Interviewer: The surface this nanobody covers is a patch of helices and loops on a PUA domain-containing protein from Candidatus Bathyarchaeota.

The target is: MIMKDLQKIRAVADYQFGKNTGTKMFPDTVRIVFSKNTGKIRHIFLEDQLLATMRPTTGLFVLTIAGAQRLTHEVIPLRLWVKLVDYAEPFVAKGRSAFAKHVIDADENIRPKDEVVILDSENNVLAVGKALLSGTEMKAFTRGIAVRVRRGVTEKS

The starting binder is: ELQLVESGGGLVQAGGSLTVSCAASGDTENILIMGWSRQAPGKERELVAEITVTGKIKYADTVKGRFTISRDNAKNTLYLQMNSLKPEDTAMYYCAAEEFDPNDRDIPHWGQGTQVTVSG

The two are predicted to dock like this:
């Protein structure tokens, strides 16, 4: 593993998910996979689990469930989190998108298009996806999709 | 489409007990909340009790300690056990369900109701 590439993914994680995230999210034992077509960083694995993929268009990460679980366990304070009312949790865990009416709390620093982690009340990961509303909007709105879920924790393939 | 059918209403003496049932059929996999509401003549419909898909229960203050809501998931049937009934409990009892709607609609499904009449 090349030190410059490790420093790069850590710097992107710090930018995207908050100060001091990179060293905790990506220890020096990670395996970085590069795109064959562009030579750019593509996938980051830890112990053969895919944690994150770097989008070529933005240079930012999207998270797997495993990556989100590591983020929520290792990083303090956690950023870009959303919490739902309990009865919506089973549906979002299966991959349904989260509506604003079911959001009970959210990180107010969320901006539209951010990668976010949806949590239960015990901080277990329910899903990962893209915010469609700001953190302030998703707490205030009673209609509309707050997070377009990409993957739920109980989702079947 | 989700369908709700209530049963078990009837005439009962004050102080008595009665159980009403609501059978859910059709598209039941998206139910978030089921509950009972009631409407007495000349009054607005009021929530009596509800139970969420995760098992959390709420009761109206007027029925706490006397009424018990439960659900049999194997039969898709909601129950309301009513004890220590009072003439004030006389009403049409409606089953309702709220769904996780992909179009973000907020209108609950209602059954046709079952009459509970408490005499004495």
């Amino acid at each position: 593993m090349i030190m410059k590439d490790l420093q790069k993914i850590r710097a992107v994680a710090d930018y995207q998910f908050g100060k001091n995230t990179g060293t905790k999210m990506f220890p020096d034992t990670v395996r970085i996979v590069f795109s064959k077509n562009t030579g750019k960083i593509r996938h980051i694995f830890l112990e053969d689990q895919l944690l994150a993929t770097m989008r070529p268009t933005t240079g930012l990460f999207v998270l797997t469930i495993a990556g989100a679980q590591r983020l929520t366990h290792e990083v303090i304070p956690l950023r870009l989190w959303v919490k739902l009312v309990d009865y919506a949790e089973p549906f979002v865990a299966k991959g349904r998108s989260a509506f604003a009416k079911h959001v009970i709390d959210a990180d107010e620093n969320i901006r539209p298009k951010d990668e976010v982690v949806i949590l239960d009340s015990e901080n277990n990961v329910l899903a990962v996806g893209k915010a469609l509303l700001s953190g302030t909007e998703m707490k205030a709105f009673t209609r509309g999709i707050a997070v377009r879920v990409r993957r739920g924790v109980t989702e079947k393939s | 489409e989700l369908q709700l059918v209530e049963s078990g209403g009837g005439l009962v003496q004050a102080g008595g007990s009665l159980t009403v049932s609501c059978a859910a059929s059709g598209d039941t996999e998206n139910i978030l909340i089921m509950g009972w509401s009631r409407q007495a003549p000349g009054k607005e419909r009021e929530l009596v009790a509800e139970i969420t898909v995760t098992g959390k229960i709420k009761y109206a203050d007027t029925v706490k300690g006397r009424f018990t809501i439960s659900r049999d998931n194997a039969k898709n049937t909601l129950y309301l056990q009513m004890n220590s009934l009072k003439p004030e409990d006389t009403a049409m009892y409606y089953c309702a369900a709220e769904e996780f709607d992909p179009n973000d609609r907020d209108i609950p499904h209602w059954g046709q109701g079952t009459q509970v009449t408490v005499s004495g």

How should I read the comparisons?

Designer: All structures and shifts in binding come from computation, not measurement. Each mutant is built on the baseline, the best design so far, and compared with it. Numbering runs sequentially along each chain, without an antibody scheme.

Interviewer: What would you anticipate from D104E in the binder?

Designer: A decline in predicted binding. Asp104 in CDR3 touches the target's Phe99, forms a salt bridge with its Lys101 and hydrogen-bonds to its Gly144 backbone. The mutant has no reliable pose. Glutamate keeps the charge, so its extra length is probably the trouble.

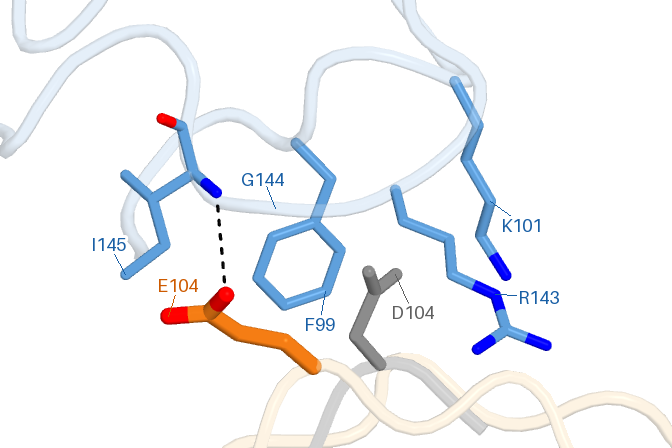
D104E, with the old side chain gray, the new one orange and target residues, including Phe99, Lys101 and Gly144, blue. Each close-up shows one of several predicted models, with close polar atoms joined by dashes; the text follows the consensus of the predictions, so the two can differ.

Interviewer: I'm considering ordering R105Y. Does it bind better or worse?

Designer: Far worse, by prediction. The binder's Arg105 only grazes target Lys101, yet with tyrosine the complex becomes uncertain. That slight contact doesn't explain so large a loss.

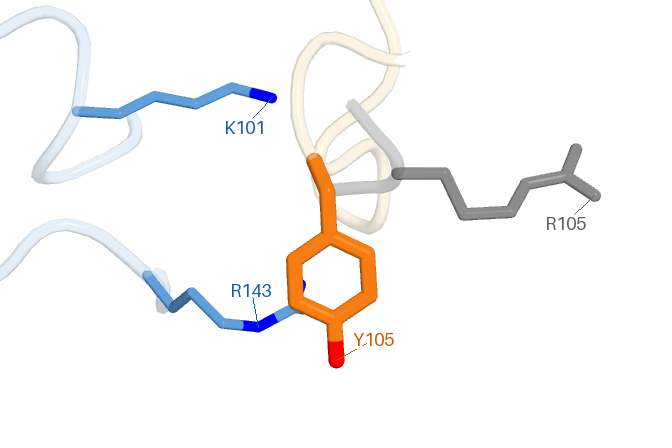
R105Y laid onto the baseline's pose, near target Lys101 and Arg143.

Interviewer: Is V53L affinity-enhancing, affinity-reducing or neutral?

Designer: Strongly affinity-reducing, as modelled. Val53 in CDR2 rests against target Tyr87, and the mutant cannot be placed with confidence. Leucine may reach too far for that space.

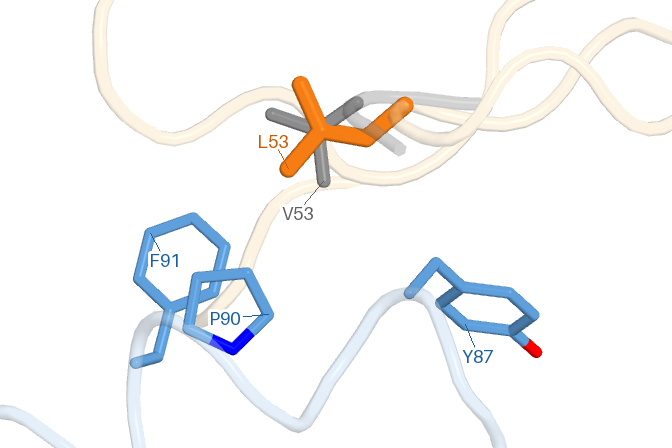
V53L beside target Tyr87, Pro90 and Phe91.

Interviewer: Judge F100N: does binding drop?

Designer: Yes, predicted binding drops sharply. Phe100 in CDR3 nestles among the target's Phe91, Arg96, Phe99 and His102. Asparagine gives no dependable pose, presumably because a small polar group cannot fill this largely aromatic site.

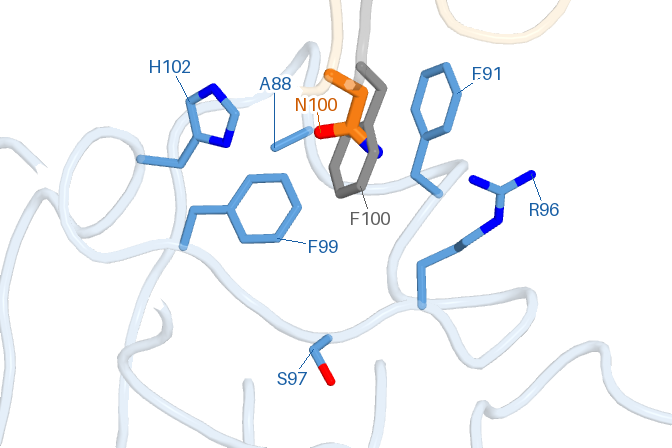
F100N among target Phe91, Arg96, Phe99 and His102.

Interviewer: What would you expect from N30E+N103Q?

Designer: A large computed decline. The binder's Asn30 hydrogen-bonds to target Arg96, while its Asn103 just brushes target Arg143. The mutant's placement is uncertain, and neither mutation can be blamed alone.

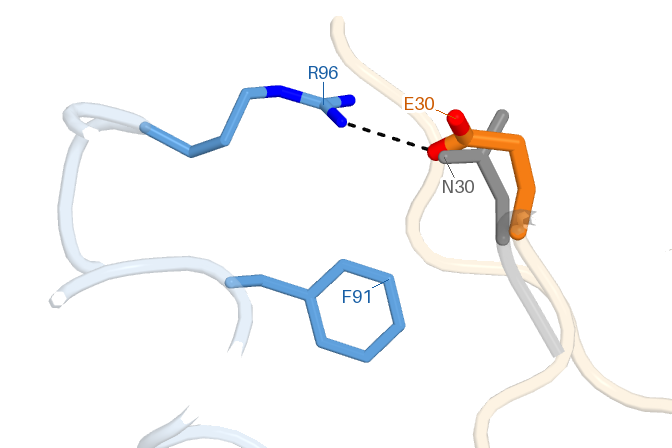
N30E near target Phe91 and Arg96.

Interviewer: Would K56Q be a better or worse binder to order?

Designer: Much worse, the prediction says. Lys56 in CDR2 lies against target Asp86 and forms a salt bridge with it. Neutral glutamine cannot pair charges, which may be why no convincing pose emerges.

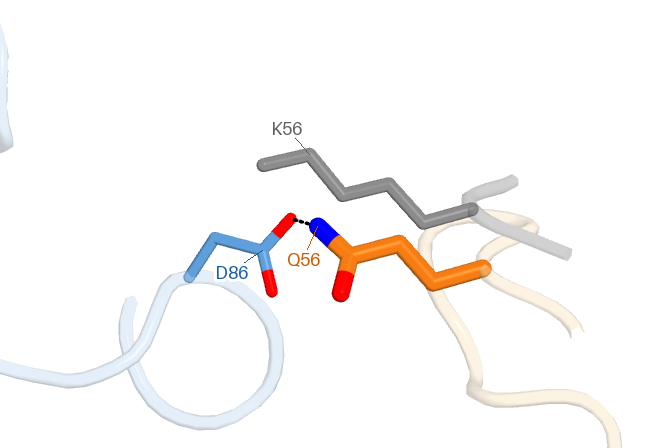
K56Q beside target Asp86.

Interviewer: How do you classify F100W?

Designer: Affinity-enhancing in the model, so it joins the baseline. Tryptophan keeps the contacts with target Phe91, Arg96 and Phe99, though not His102, and the binder's Thr54 gains packing against target Asp86. The broader ring plausibly covers the aromatic site more fully.

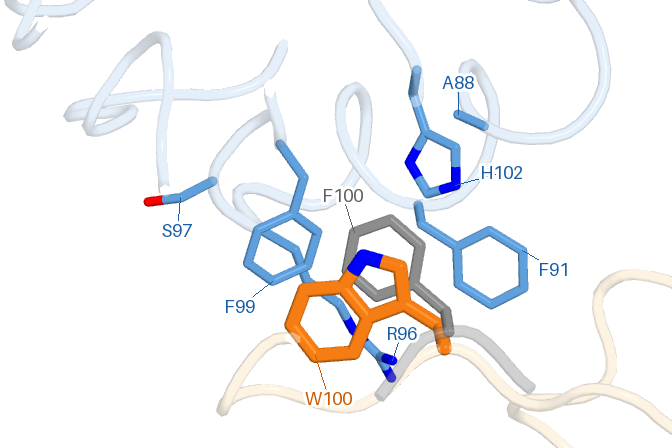
F100W among target Phe91, Arg96, Phe99 and His102.

Interviewer: Does binding fall with D104V?

Designer: Yes, it is predicted to fall steeply, leaving no trustworthy pose. Valine's side chain can replace neither aspartate's salt bridge to target Lys101 nor its hydrogen bond to target Gly144. Together with D104E, this suggests that both charge and reach matter.

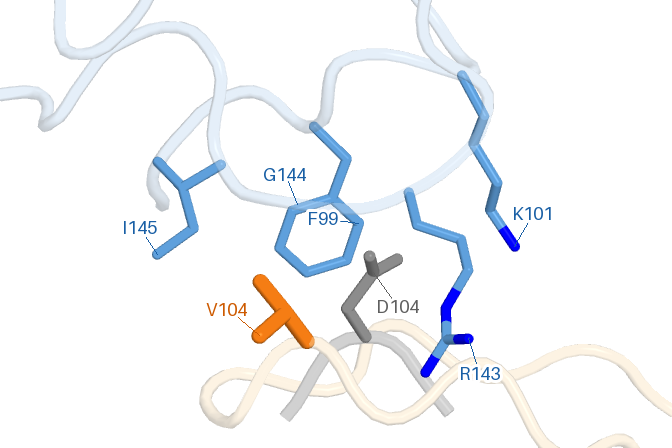
D104V near target Phe99, Lys101 and Gly144.

Interviewer: If you tried V53F, what would you anticipate?

Designer: A large decline in modelled binding. Valine's contact with target Tyr87 gives way to an unresolved interface. As with leucine, I infer that the larger side chain crowds this spot.

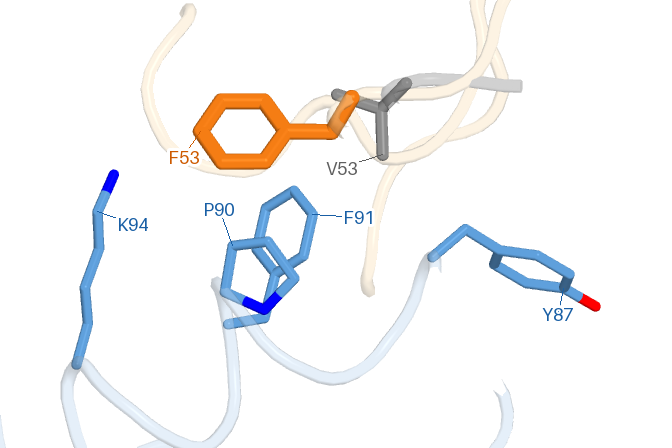
V53F beside target Tyr87, Pro90, Phe91 and Lys94.

Interviewer: Suppose I order E98L. Better or worse than the baseline?

Designer: Far better by prediction, and it is carried forward. Neither glutamate nor leucine at this CDR3 position keeps steady contact with the target, but the binder's Trp100 now also touches target Ala88 and His102. Leucine might help settle the loop, though the contacts don't establish the cause.

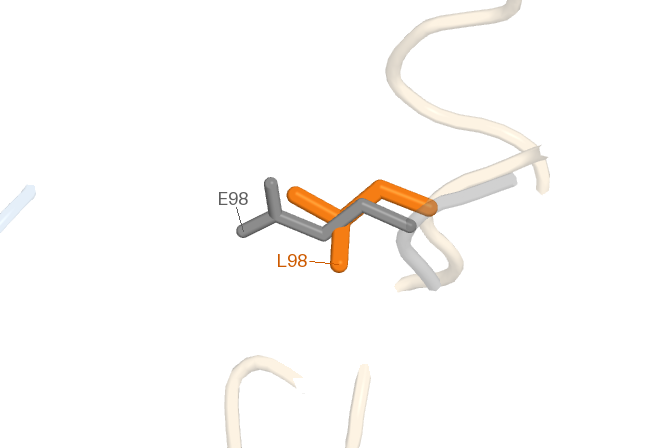
E98L, with no target residue close enough to be drawn.

Interviewer: Which class does T54P fall into?

Designer: Strongly affinity-reducing, as computed. The binder's Thr54 hydrogen-bonds to target Asp86 and sits against both it and Pro90. Proline yields no credible pose; it lacks the hydroxyl, and its rigid backbone may distort CDR2.

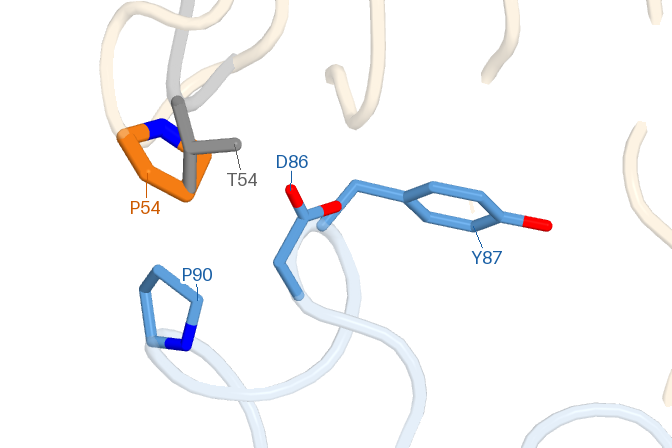
T54P near target Asp86, Tyr87 and Pro90.

Interviewer: Judge N30W+D106E: is binding lower?

Designer: Yes, much lower in the prediction. The binder's Asn30 hydrogen-bonds to target Arg96, and its Asp106 forms a salt bridge with target Lys101. With both enlarged, the pose is uncertain, and either mutation could be responsible.

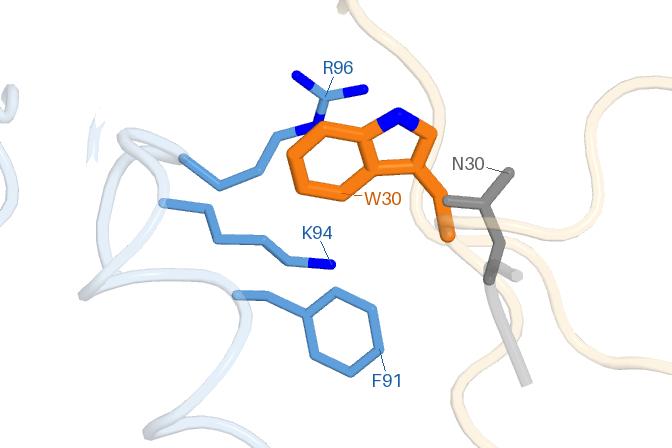
N30W near target Phe91, Lys94 and Arg96.

Interviewer: What outcome do you expect for T52N?

Designer: A steep predicted decline. Asparagine touches target Tyr87 just as threonine does, but the binder's Thr54 loses contact with target Pro90. Threonine's branched shape may support CDR2, although that one lost contact hardly explains the size of the drop.

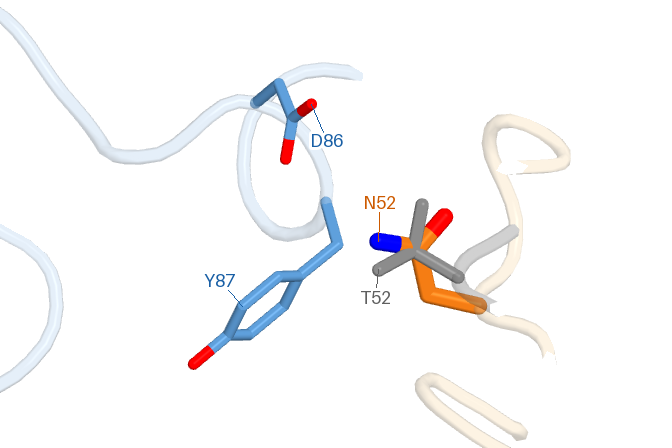
T52N beside target Asp86 and Tyr87.

Interviewer: Before I order I33V+T54D, does it bind better or worse?

Designer: Far worse, as modelled, with no reliable placement. The binder's Ile33 leans on target Tyr87, and its Thr54 on target Asp86 and Pro90. Valine may weaken the packing, or the new aspartate may repel Asp86; the pair doesn't separate these effects.

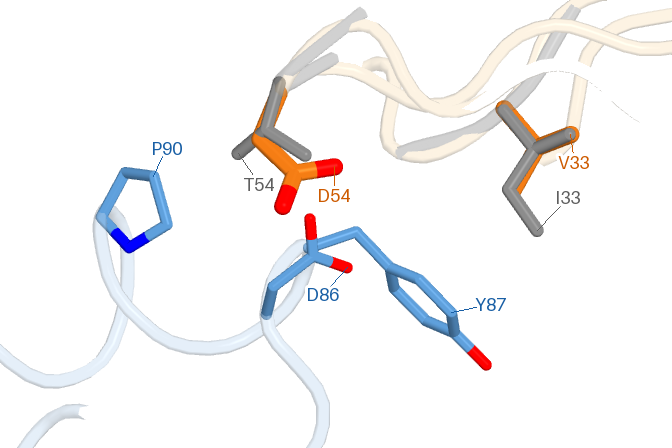
I33V+T54D laid onto the baseline's pose, near target Asp86, Tyr87 and Pro90.

Interviewer: Is N30R enhancing, reducing or neutral?

Designer: It reduces predicted affinity. Asparagine's hydrogen bond to target Arg96 disappears, and arginine only skims that residue and target Phe91. The binder's Trp100 also loses target Ala88. Bringing two positive charges together may contribute.

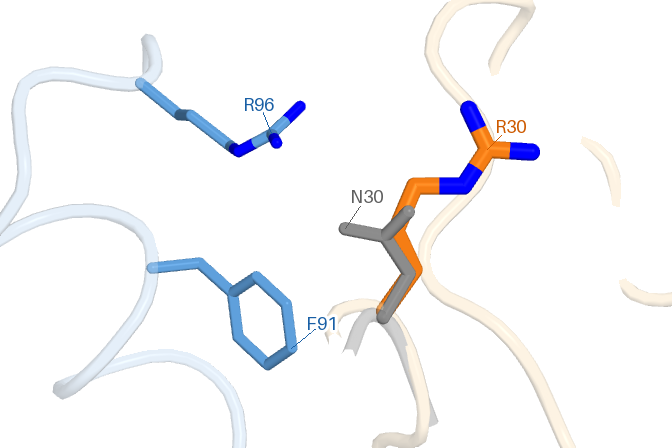
N30R near target Phe91 and Arg96.

Interviewer: Does binding drop with L32M+T54M?

Designer: No, predicted binding climbs, and both mutations enter the baseline. The binder's Met32 keeps leucine's contacts with target Tyr87 and Phe91 and adds His102. Its Met54 gives up threonine's hydrogen bond but still lies against target Asp86 and Pro90. The binder's Thr52 now hydrogen-bonds to that aspartate and its Val53 reaches that proline, while its Trp100 loses target Ala88 and His102. Flexible methionines may fit the surface better, but neither earns the credit alone.

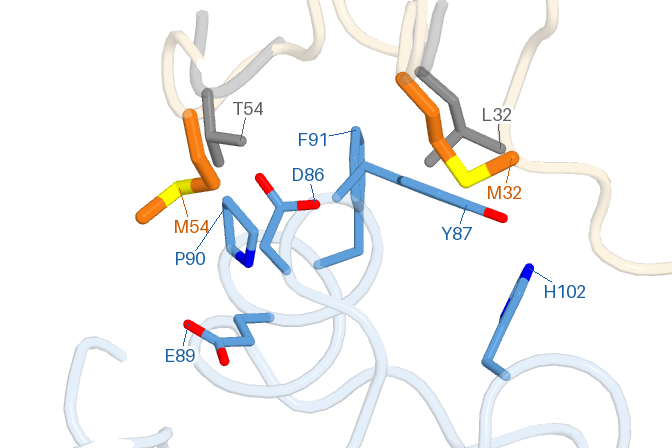
L32M+T54M near target Asp86, Tyr87, Pro90, Phe91 and His102.

Interviewer: And what would you anticipate from N30S?

Designer: Essentially no predicted change, so the baseline keeps Asn30. Serine loses the hydrogen bond to target Arg96 and merely grazes target Phe91. The binder's Trp100 regains target Ala88 and His102, while its Met32 loses the latter. That hydrogen bond therefore seems dispensable.

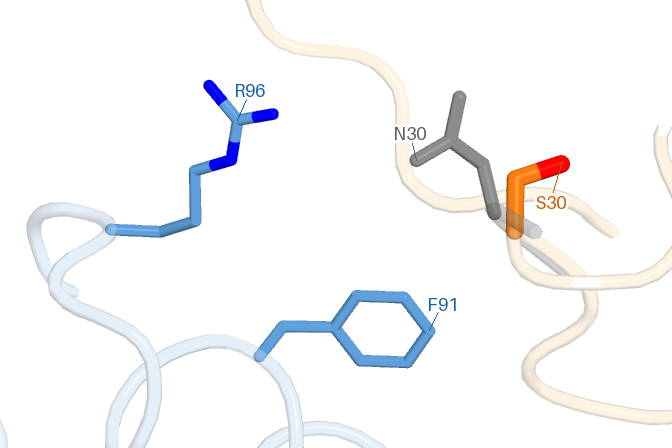
N30S near target Phe91 and Arg96.

Interviewer: Which design ranks best overall?

Designer: The one carrying L32M+T54M+E98L+F100W, which is predicted to bind far better than the start, with a confidently modelled interface.

Its sequence is: ELQLVESGGGLVQAGGSLTVSCAASGDTENIMIMGWSRQAPGKERELVAEITVMGKIKYADTVKGRFTISRDNAKNTLYLQMNSLKPEDTAMYYCAALEWDPNDRDIPHWGQGTQVTVSG

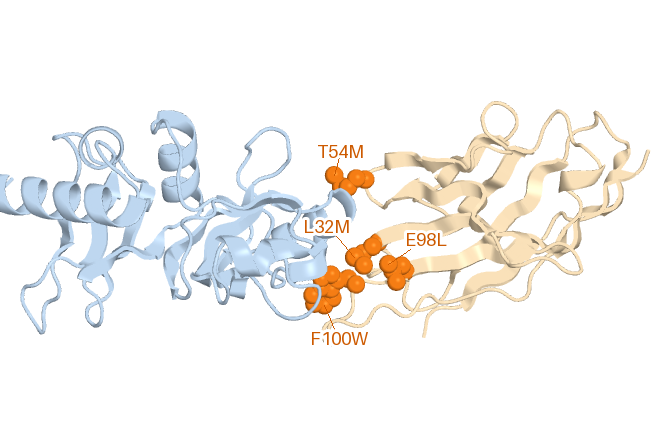
The final complex, with the target pale blue, the binder pale orange and side chains that differ from the start as orange spheres.

Interviewer: So what does this target want from a binder?

Designer: The predictions favor a large aromatic at binder position 100, with tryptophan the best tried, against target Phe91, Arg96 and Phe99. Nearby in the binder, they favor leucine over glutamate at 98, although it makes no steady contact. Target Lys101 pairs with the binder's Asp104 and Asp106, and hydrogen-bonds with the backbone of Arg105 between them.

Along the target's helical Asp86, Tyr87, Pro90 and Phe91, they favor compact, branched Thr52 and Val53 in the binder, methionines together at 32 and 54, and retaining Ile33. The binder's Lys56 is also worth keeping, though in the final model it touches target Asp86 without a salt bridge. Binder position 30 accepts a small polar residue, asparagine or serine.

In the binder, the predictions argue against bulk at 53, proline at 54, asparagine at 52 or 100, glutamine at 56, arginine at 30, tyrosine at 105, and lengthening or removing the acid at 104.